# Side-chain substitutions in an antibody Fv against a bacterial LysR-type helix-turn-helix protein

The starting design is an antibody Fv whose heavy chain (HC) and light chain (LC) lie across a largely helical surface of the target, a bacterial HTH lysR-type domain-containing protein.

Target: MKVRTKVWIEDDRGKVVFGGGREHMLEAIRHLGSMNKAAKALKMSYRALWARIKSTEDRLGAKLVTTRPGGGKASGSSLTPTGKRFLKSFKLLEDSVHQRADKEFDKIFRDKRTNKK

Starting design: VH: DVQLQESGPSLVKPSQTLSLTCSVTGDSRRRNLLSWIRKFPGNRLEYMGYVYYRAYVLYNPSLKSRISITRDTSKNQYYLDLNSVTTEDTATYYCANSDSDYWGQGTLVTVSA VL: DIVLTQSPATLSVTPGNSVSLSCRASQSIDNDLHWYQQKSHESPRLLIKFARHLESGIPSRFSGSGSGTDFTLSINSVETEDFGMYFCQQTVETLKTFGGGTKLEIK

Structure prediction before any mutation:
Amino acid sequence: MKVRTKVWIEDDRGKVVFGGGREHMLEAIRHLGSMNKAAKALKMSYRALWARIKSTEDRLGAKLVTTRPGGGKASGSSLTPTGKRFLKSFKLLEDSVHQRADKEFDKIFRDKRTNKK
Amino acid sequence: DVQLQESGPSLVKPSQTLSLTCSVTGDSRRRNLLSWIRKFPGNRLEYMGYVYYRAYVLYNPSLKSRISITRDTSKNQYYLDLNSVTTEDTATYYCANSDSDYWGQGTLVTVSA
Amino acid sequence: DIVLTQSPATLSVTPGNSVSLSCRASQSIDNDLHWYQQKSHESPRLLIKFARHLESGIPSRFSGSGSGTDFTLSINSVETEDFGMYFCQQTVETLKTFGGGTKLEIK
């Protein structure tokens, strides 16, 4: 048996600010350099991707994605320094929570025959 | 847990194309990126590039247009092609998942006449 | 390009002693640095993410420190299974690069 975890961040009103979905969106933008490509890769519309990123930015009070102005195919997107830092911090939070869950799972569900303490 | 395994020829002649396969099995939270890395004699590691999701690639500029990384979505397999090899391409080749948390066992490819 | 310089190239140590391995970046990379261990005949294993975050299953005698350009991997009370190669890796860019490695060997 293995334990799994899910982590998300809410604001003071209980609204989701960031979670696994937004993590994937920022990762895709970081790797692909384009909101259009990121949306395509994640199988969602550009508008849906934009709206989810914008909602997080509004709730945080900070820009996470910057877009190079330009027409047509010349436009691009990248993470702001804040966006990169937030993505990294969220990954670390996920890892920390999962690591603790593994330790607690072993304590609570350990094999009695081995009696490990 | 993710398991990765490289396969392909262990000996390739100069000027030929080196072709390797990475087979991926198991459960992973981040199965959207597959990288190829090689280790030269003398223990120098080189990140060769990756394929992200279906066909989005980024290659090490040092490999220029010699490299191709592709994915077969039906088989959960990833491919490395390196064209026009020389003896300096002799290395152990690894595939690795996102964030390089899991690596394959590696396969030694010798380029020799 | 971001260049990582590891030192020393080889470090000889008696088991039970502590060591520190250095990785220096050619420009600031904040804490976007990972450490890998590779023992003989094994694949590289991730030890530490983002300069100081210890991976699950890695012994607590391993620790990482530093930010910006100077990073250190420390091993308290080296054990015989710790001998092998140690690499740092920058993760600022999606096209990653590795340091030249430090070989940890028995004195």

Numbering is sequential along each chain rather than by an antibody scheme. Residues marked HC or LC belong to the binder, and all others to the target. All structures and binding outcomes are computational estimates, and none has been measured.

In CDR-H2, HC Tyr50, Tyr52, Tyr53 and Tyr56 cover a patch that includes Ala28, His31, Leu32 and Ala41. CDR-L3 meets Arg30 and His31, while CDR-L1 and CDR-L2 engage Lys88 and Leu92. Each design is built on and compared with the best so far, called the reference.

## Design 1

Introducing HC Y53L/LC H53Y increases predicted affinity. HC Leu53 keeps the Ala41 contact but gives up Leu42, and LC Tyr53 replaces histidine against Leu92, where a larger ring may suit the nonpolar surface. LC Glu55 also ceases to crowd the like-charged Asp95. Neither substitution can be credited alone, and both enter the reference.

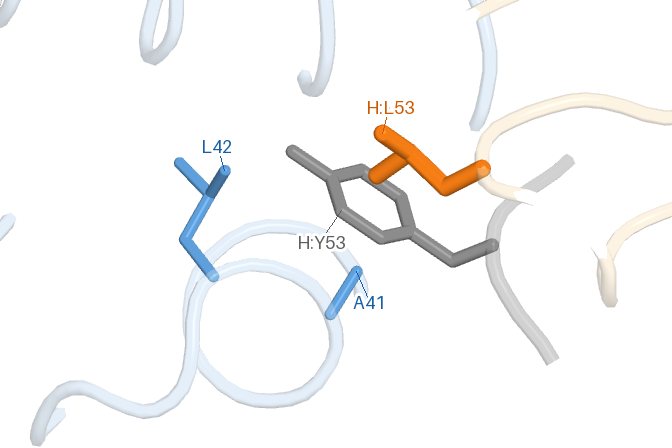
HC Y53L near Ala41 and Leu42, with the old side chain gray, the new one orange and target residues blue. Throughout, dashed lines are the polar contacts of just the one model drawn; the description keeps to bonds found in a majority of the models.

## Design 2

HC D27T/D99F is expected to lower affinity, so the reference stands. Neither new side chain holds a steady contact, nor does HC Asp27 in this comparison. Replacing HC Asp99 removes a like-charge approach to Glu27, while LC Thr94 loses Arg30. These changes do not clearly explain the decline.

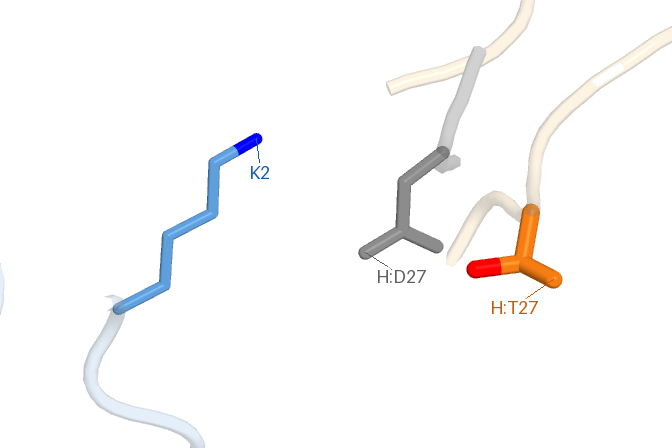
HC D27T, shown with Lys2.

## Design 3

Judged against the reference, HC D99P/LC D32W/F50A confers greatly diminished predicted binding. LC Trp32 touches Arg30, Lys84 and Lys88 but cannot form the aspartate's salt bridge to Lys88. LC Ala50 retains Leu92 and loses Lys88, and HC Pro99 has no stable contact. Stripping Lys88 of both a counter-charge and an aromatic neighbor is a plausible cause.

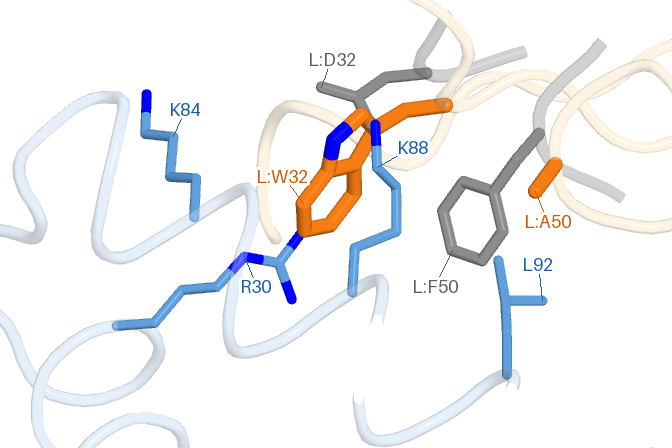
LC D32W/F50A with Arg30, Lys84, Lys88 and Leu92.

## Design 4

With HC Y52N/Y56Q, predicted affinity falls sharply. In the reference, HC Tyr52 hydrogen-bonds to the Ala28 backbone and rests against Ala28, His31 and Leu32, while HC Tyr56 covers Leu32 and Ala41. The variant cannot be placed reliably, perhaps because small polar amides cannot replace this aromatic surface.

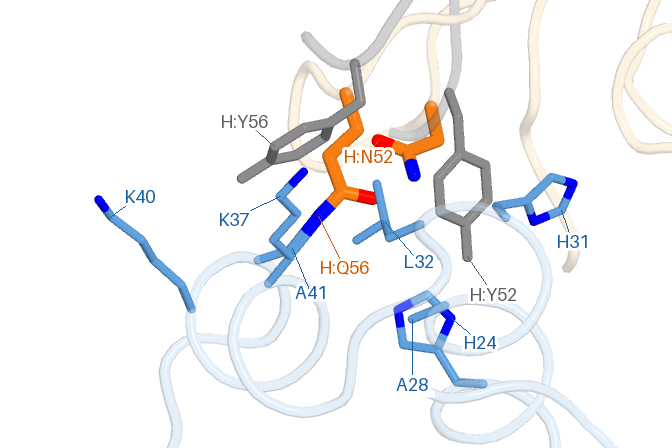
HC Y52N/Y56Q near Ala28, His31, Leu32 and Ala41.

## Design 5

Introducing HC Y52N/L53T/LC D30N greatly decreases predicted affinity. The substitutions remove the HC Tyr52 ring, the leucine that meets Ala41, and the charge with which LC Asp30 pairs with Lys88. The binding orientation is again uncertain, so new contacts cannot be assigned. HC Y52N, shared with design 4, is a likely contributor.

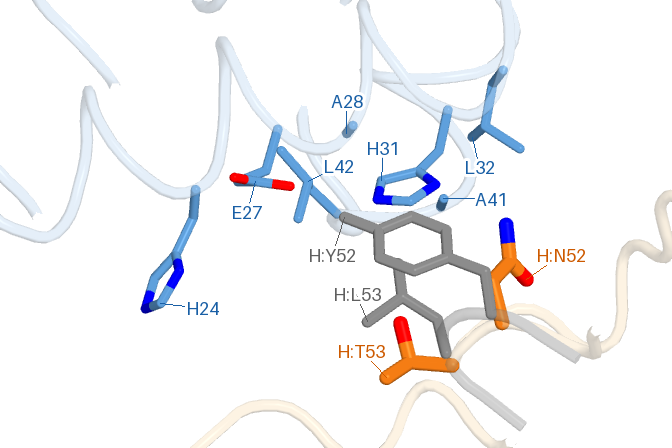
HC Y52N/L53T laid onto the earlier design's pose, near Ala28, His31, Leu32 and Ala41.

## Design 6

HC Y56L/LC T94A is expected to weaken binding. HC Leu56 fails to maintain the tyrosine's contacts with Leu32 and Ala41, and LC Ala94 lets go of Arg30 and His31. The Fv shifts, breaking the HC Tyr52 hydrogen bond and the salt bridge from HC Arg30 to Asp95. Both smaller side chains may lack the reach to hold it in place.

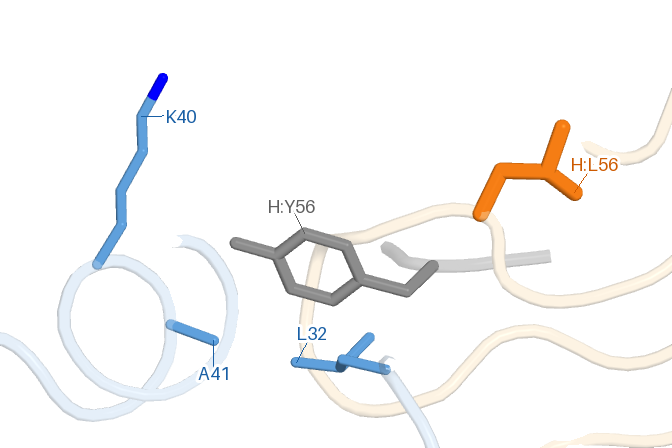
HC Y56L with Leu32, Lys40 and Ala41.

## Design 7

Relative to the reference, HC Y50Q/Y52W gives much poorer predicted binding. HC Gln50 only grazes His31, losing the tyrosine's hydrogen bond and packing. HC Trp52 spreads to Glu27 and Ala41 but makes no hydrogen bond to Ala28, and LC Val92 loses its backbone bond to Arg30. The broader ring apparently does not offset these losses.

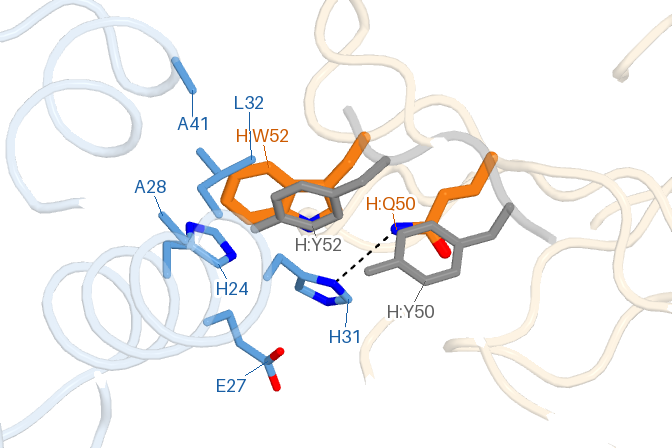
HC Y50Q/Y52W near Glu27, Ala28, His31, Leu32 and Ala41.

## Design 8

With HC L33A/LC N31T/V92E, predicted affinity rises. LC Glu92 preserves the backbone hydrogen bond to Arg30 and adds a salt bridge to Lys84. LC Thr31 still hydrogen-bonds to Lys88, with less packing. HC Ala33 gives up the leucine's contact with His31, and HC Asp99 no longer crowds Glu27. The added charge pair and relieved repulsion may explain the gain, although no substitution is isolated. This design becomes the reference.

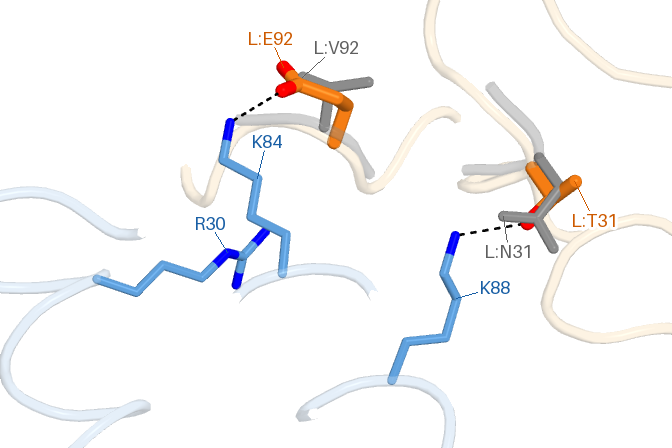
LC N31T/V92E with Arg30, Lys84 and Lys88.

## Design 9

Introducing HC Y52F/LC T91V leaves predicted affinity essentially unchanged, and neither substitution is retained. HC Phe52 loses the hydrogen bond to Ala28 but still fits against Ala28, His31 and Leu32, suggesting that the ring matters more than its hydroxyl. LC Val91 keeps the bond to Arg30, which comes from the backbone.

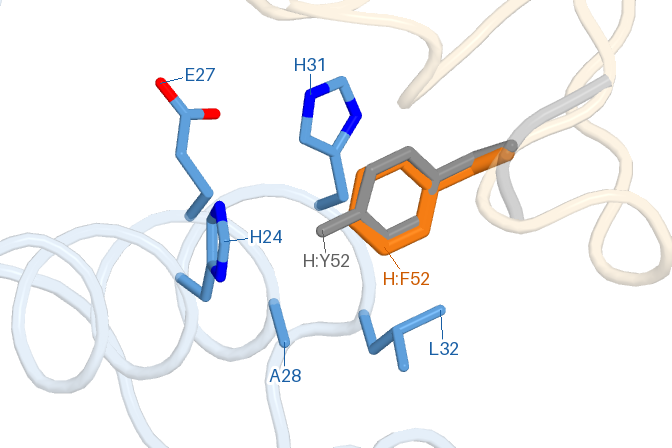
HC Y52F near Ala28, His31 and Leu32.

## Design 10

HC Y52F/Y56N is expected to reduce affinity. HC Phe52 keeps the ring contacts and adds Glu27, whereas HC Asn56 touches Leu32 but no longer Ala41. Because HC Y52F is tolerated in design 9, loss of the HC Tyr56 ring is the likelier cause.

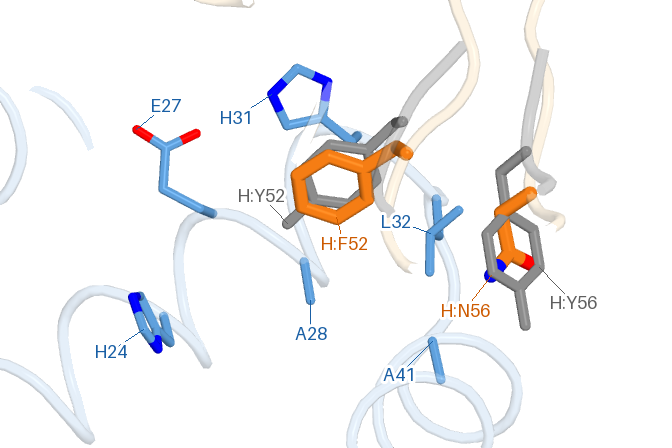
HC Y52F/Y56N near Glu27, Ala28, His31, Leu32 and Ala41.

## Design 11

Compared with the reference, LC D30E/F50W/T91Y confers far weaker predicted binding. LC Glu30 keeps the charge but loses the Lys88 salt bridge, while LC Trp50 adds Lys91 to the phenylalanine's contacts. LC Tyr91 only brushes Arg30, LC Glu92 loses its backbone bond there, and LC Thr94 leaves Arg30 and His31. The added bulk may displace CDR-L3.

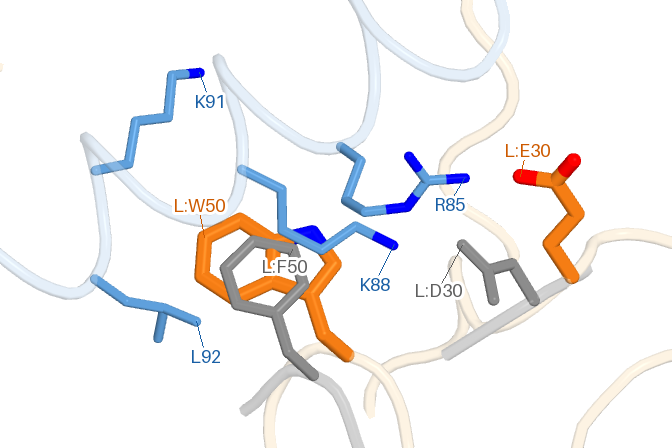
LC D30E/F50W with Arg85, Lys88, Lys91 and Leu92.

## Design 12

With HC S28T/Y52L/LC E55Q, predicted affinity drops steeply. HC Leu52 retains His31 and Leu32 but loses both the packing and the hydrogen bond at Ala28, and LC Thr94 loses Arg30. The other substituted positions make little or no contact before or after, suggesting that leucine is a poor stand-in for the flat ring.

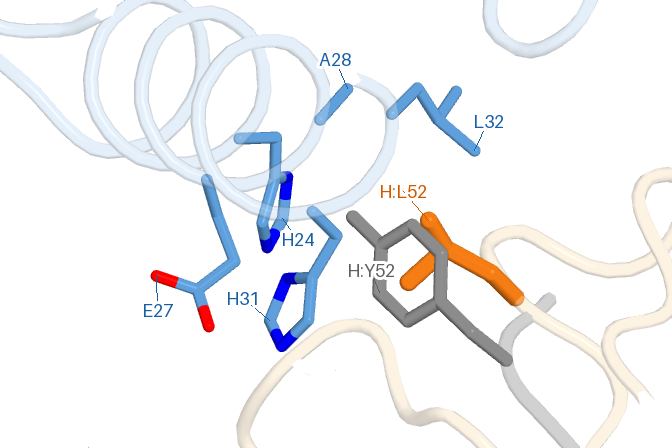
HC Y52L near Ala28, His31 and Leu32.

## Design 13

Introducing HC D27E/Y52R/LC T94I strongly decreases predicted affinity. HC Glu27 preserves the aspartate's salt bridge to Arg4, and LC Ile94 keeps Arg30 and His31. HC Arg52 pairs with Glu27 and still touches His31 but abandons Ala28 and Leu32, so the new salt bridge probably cannot repay the lost nonpolar contact.

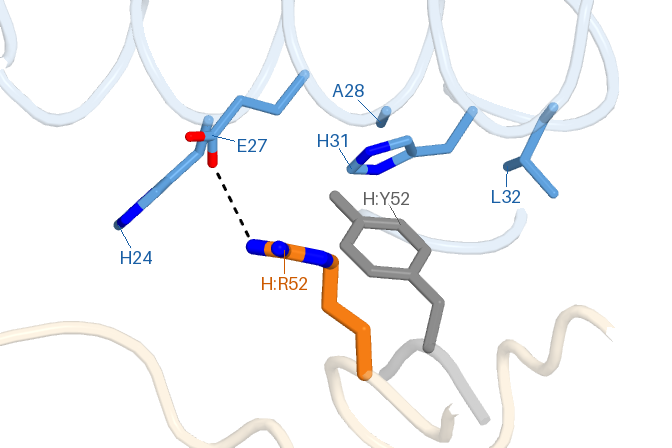
HC Y52R near Glu27, Ala28, His31 and Leu32.

## Design 14

HC Y52K/LC Y53V/T91Y is expected to lower affinity substantially. HC Lys52 leaves the tyrosine's site to touch His24 and pair with Glu27. LC Val53 still meets Leu92, and LC Tyr91 keeps its backbone bond while leaning against Arg30. The Fv moves, and HC Tyr50 loses its hydrogen bond to His31, consistent with the missing ring having served as an anchor.

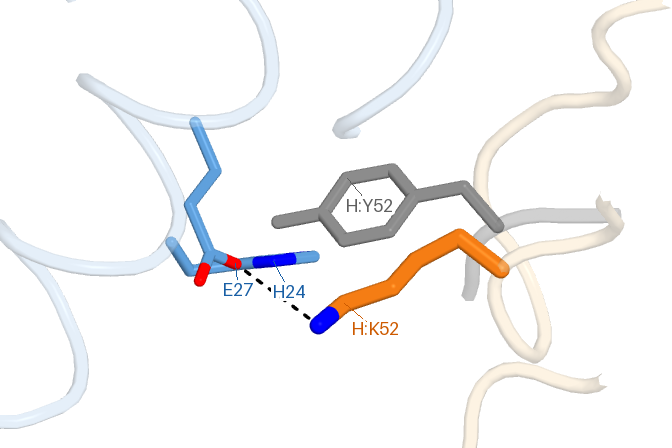
HC Y52K with His24 and Glu27, the old binder laid onto the new pose.

## Design 15

Judged against the reference, HC Y52H/L53F/LC T94V greatly weakens predicted binding. HC His52 loses the tyrosine's contacts and only skims Glu27, while HC Phe53 meets His24 instead of Ala41. LC Val94 keeps Arg30 and His31. The rearranged CDR-H2 is the probable cause, and the smaller, more polar imidazole may fit this patch poorly.

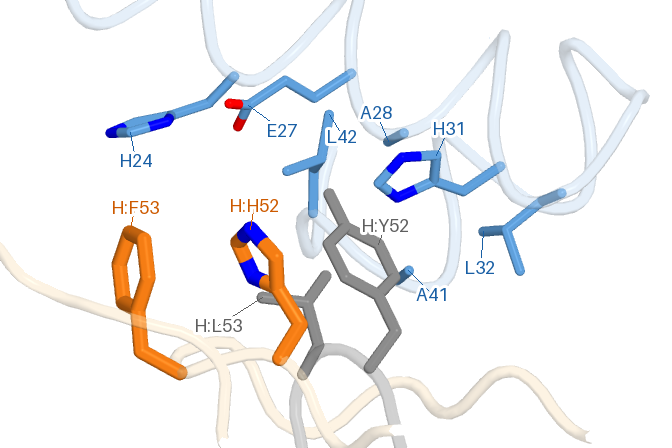
HC Y52H/L53F near His24, Glu27, Ala28, His31, Leu32 and Ala41.

## Design 16

With LC D30Q/K49R, predicted affinity falls markedly. Neutral LC Gln30 loses the Lys88 salt bridge and hardly reaches that residue. LC Arg49 keeps the lysine's salt bridge to Asp95 but lies against Asp95 instead of Leu92, and LC Thr94 loses His31. Either substitution could be responsible.

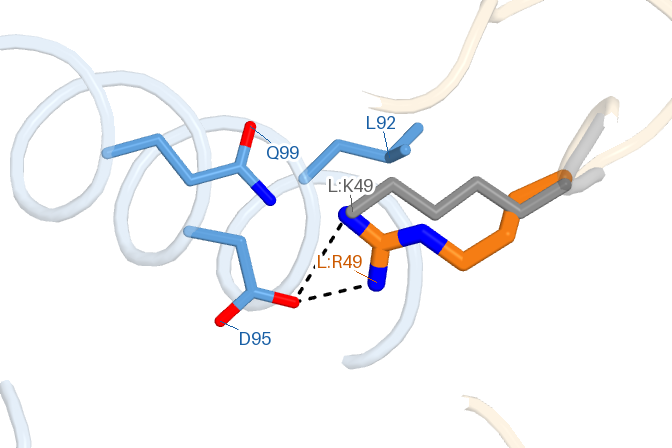
LC K49R with Leu92, Asp95 and Gln99.

## Final design and target preferences

Design 8 is the best overall, carrying HC L33A/Y53L and LC N31T/H53Y/V92E. Its interface is modelled with confidence, and it is predicted to bind more tightly than the starting design.

Final design: VH: DVQLQESGPSLVKPSQTLSLTCSVTGDSRRRNALSWIRKFPGNRLEYMGYVYLRAYVLYNPSLKSRISITRDTSKNQYYLDLNSVTTEDTATYYCANSDSDYWGQGTLVTVSA VL: DIVLTQSPATLSVTPGNSVSLSCRASQSIDTDLHWYQQKSHESPRLLIKFARYLESGIPSRFSGSGSGTDFTLSINSVETEDFGMYFCQQTEETLKTFGGGTKLEIK

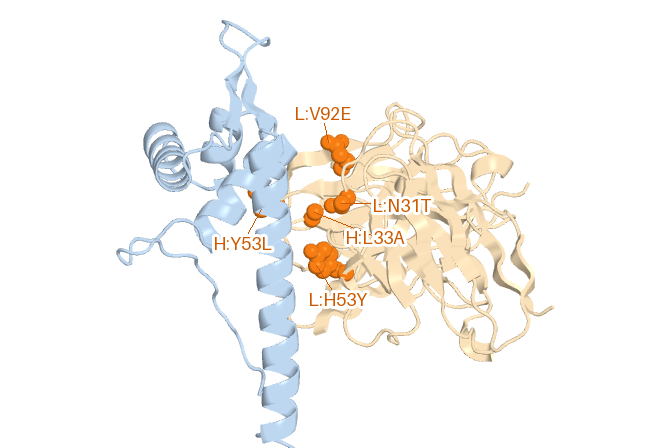
The final complex, with the target pale blue, the binder pale orange and side chains that differ from the start as orange spheres.

The predictions favor aromatic coverage of Ala28, His31, Leu32 and Ala41: tyrosine at HC 50 and HC 56, and tyrosine or phenylalanine at HC 52, alongside HC Leu53. At Leu92 they favor LC Phe50 and LC Tyr53, with LC Lys49 also reaching Asp95. Arg30 is held by backbone hydrogen bonds from LC 91 and LC 92, with LC Thr94 beside it. Complementary charges surround these contacts: LC Asp30 and LC Asp32 meet Lys88, LC Glu92 meets Lys84, HC Asp27 meets Arg4, and HC Arg29 and HC Arg30 meet the acidic stretch of Glu94, Asp95 and Asp102.

The predictions disfavor charged, polar, aliphatic or oversized replacements at HC 52, loss of the HC 56 ring, tyrosine at LC 91, and changes to the aspartates facing Lys88, even to glutamate at LC 30. Because every design combines substitutions, these preferences are inferred from recurring patterns.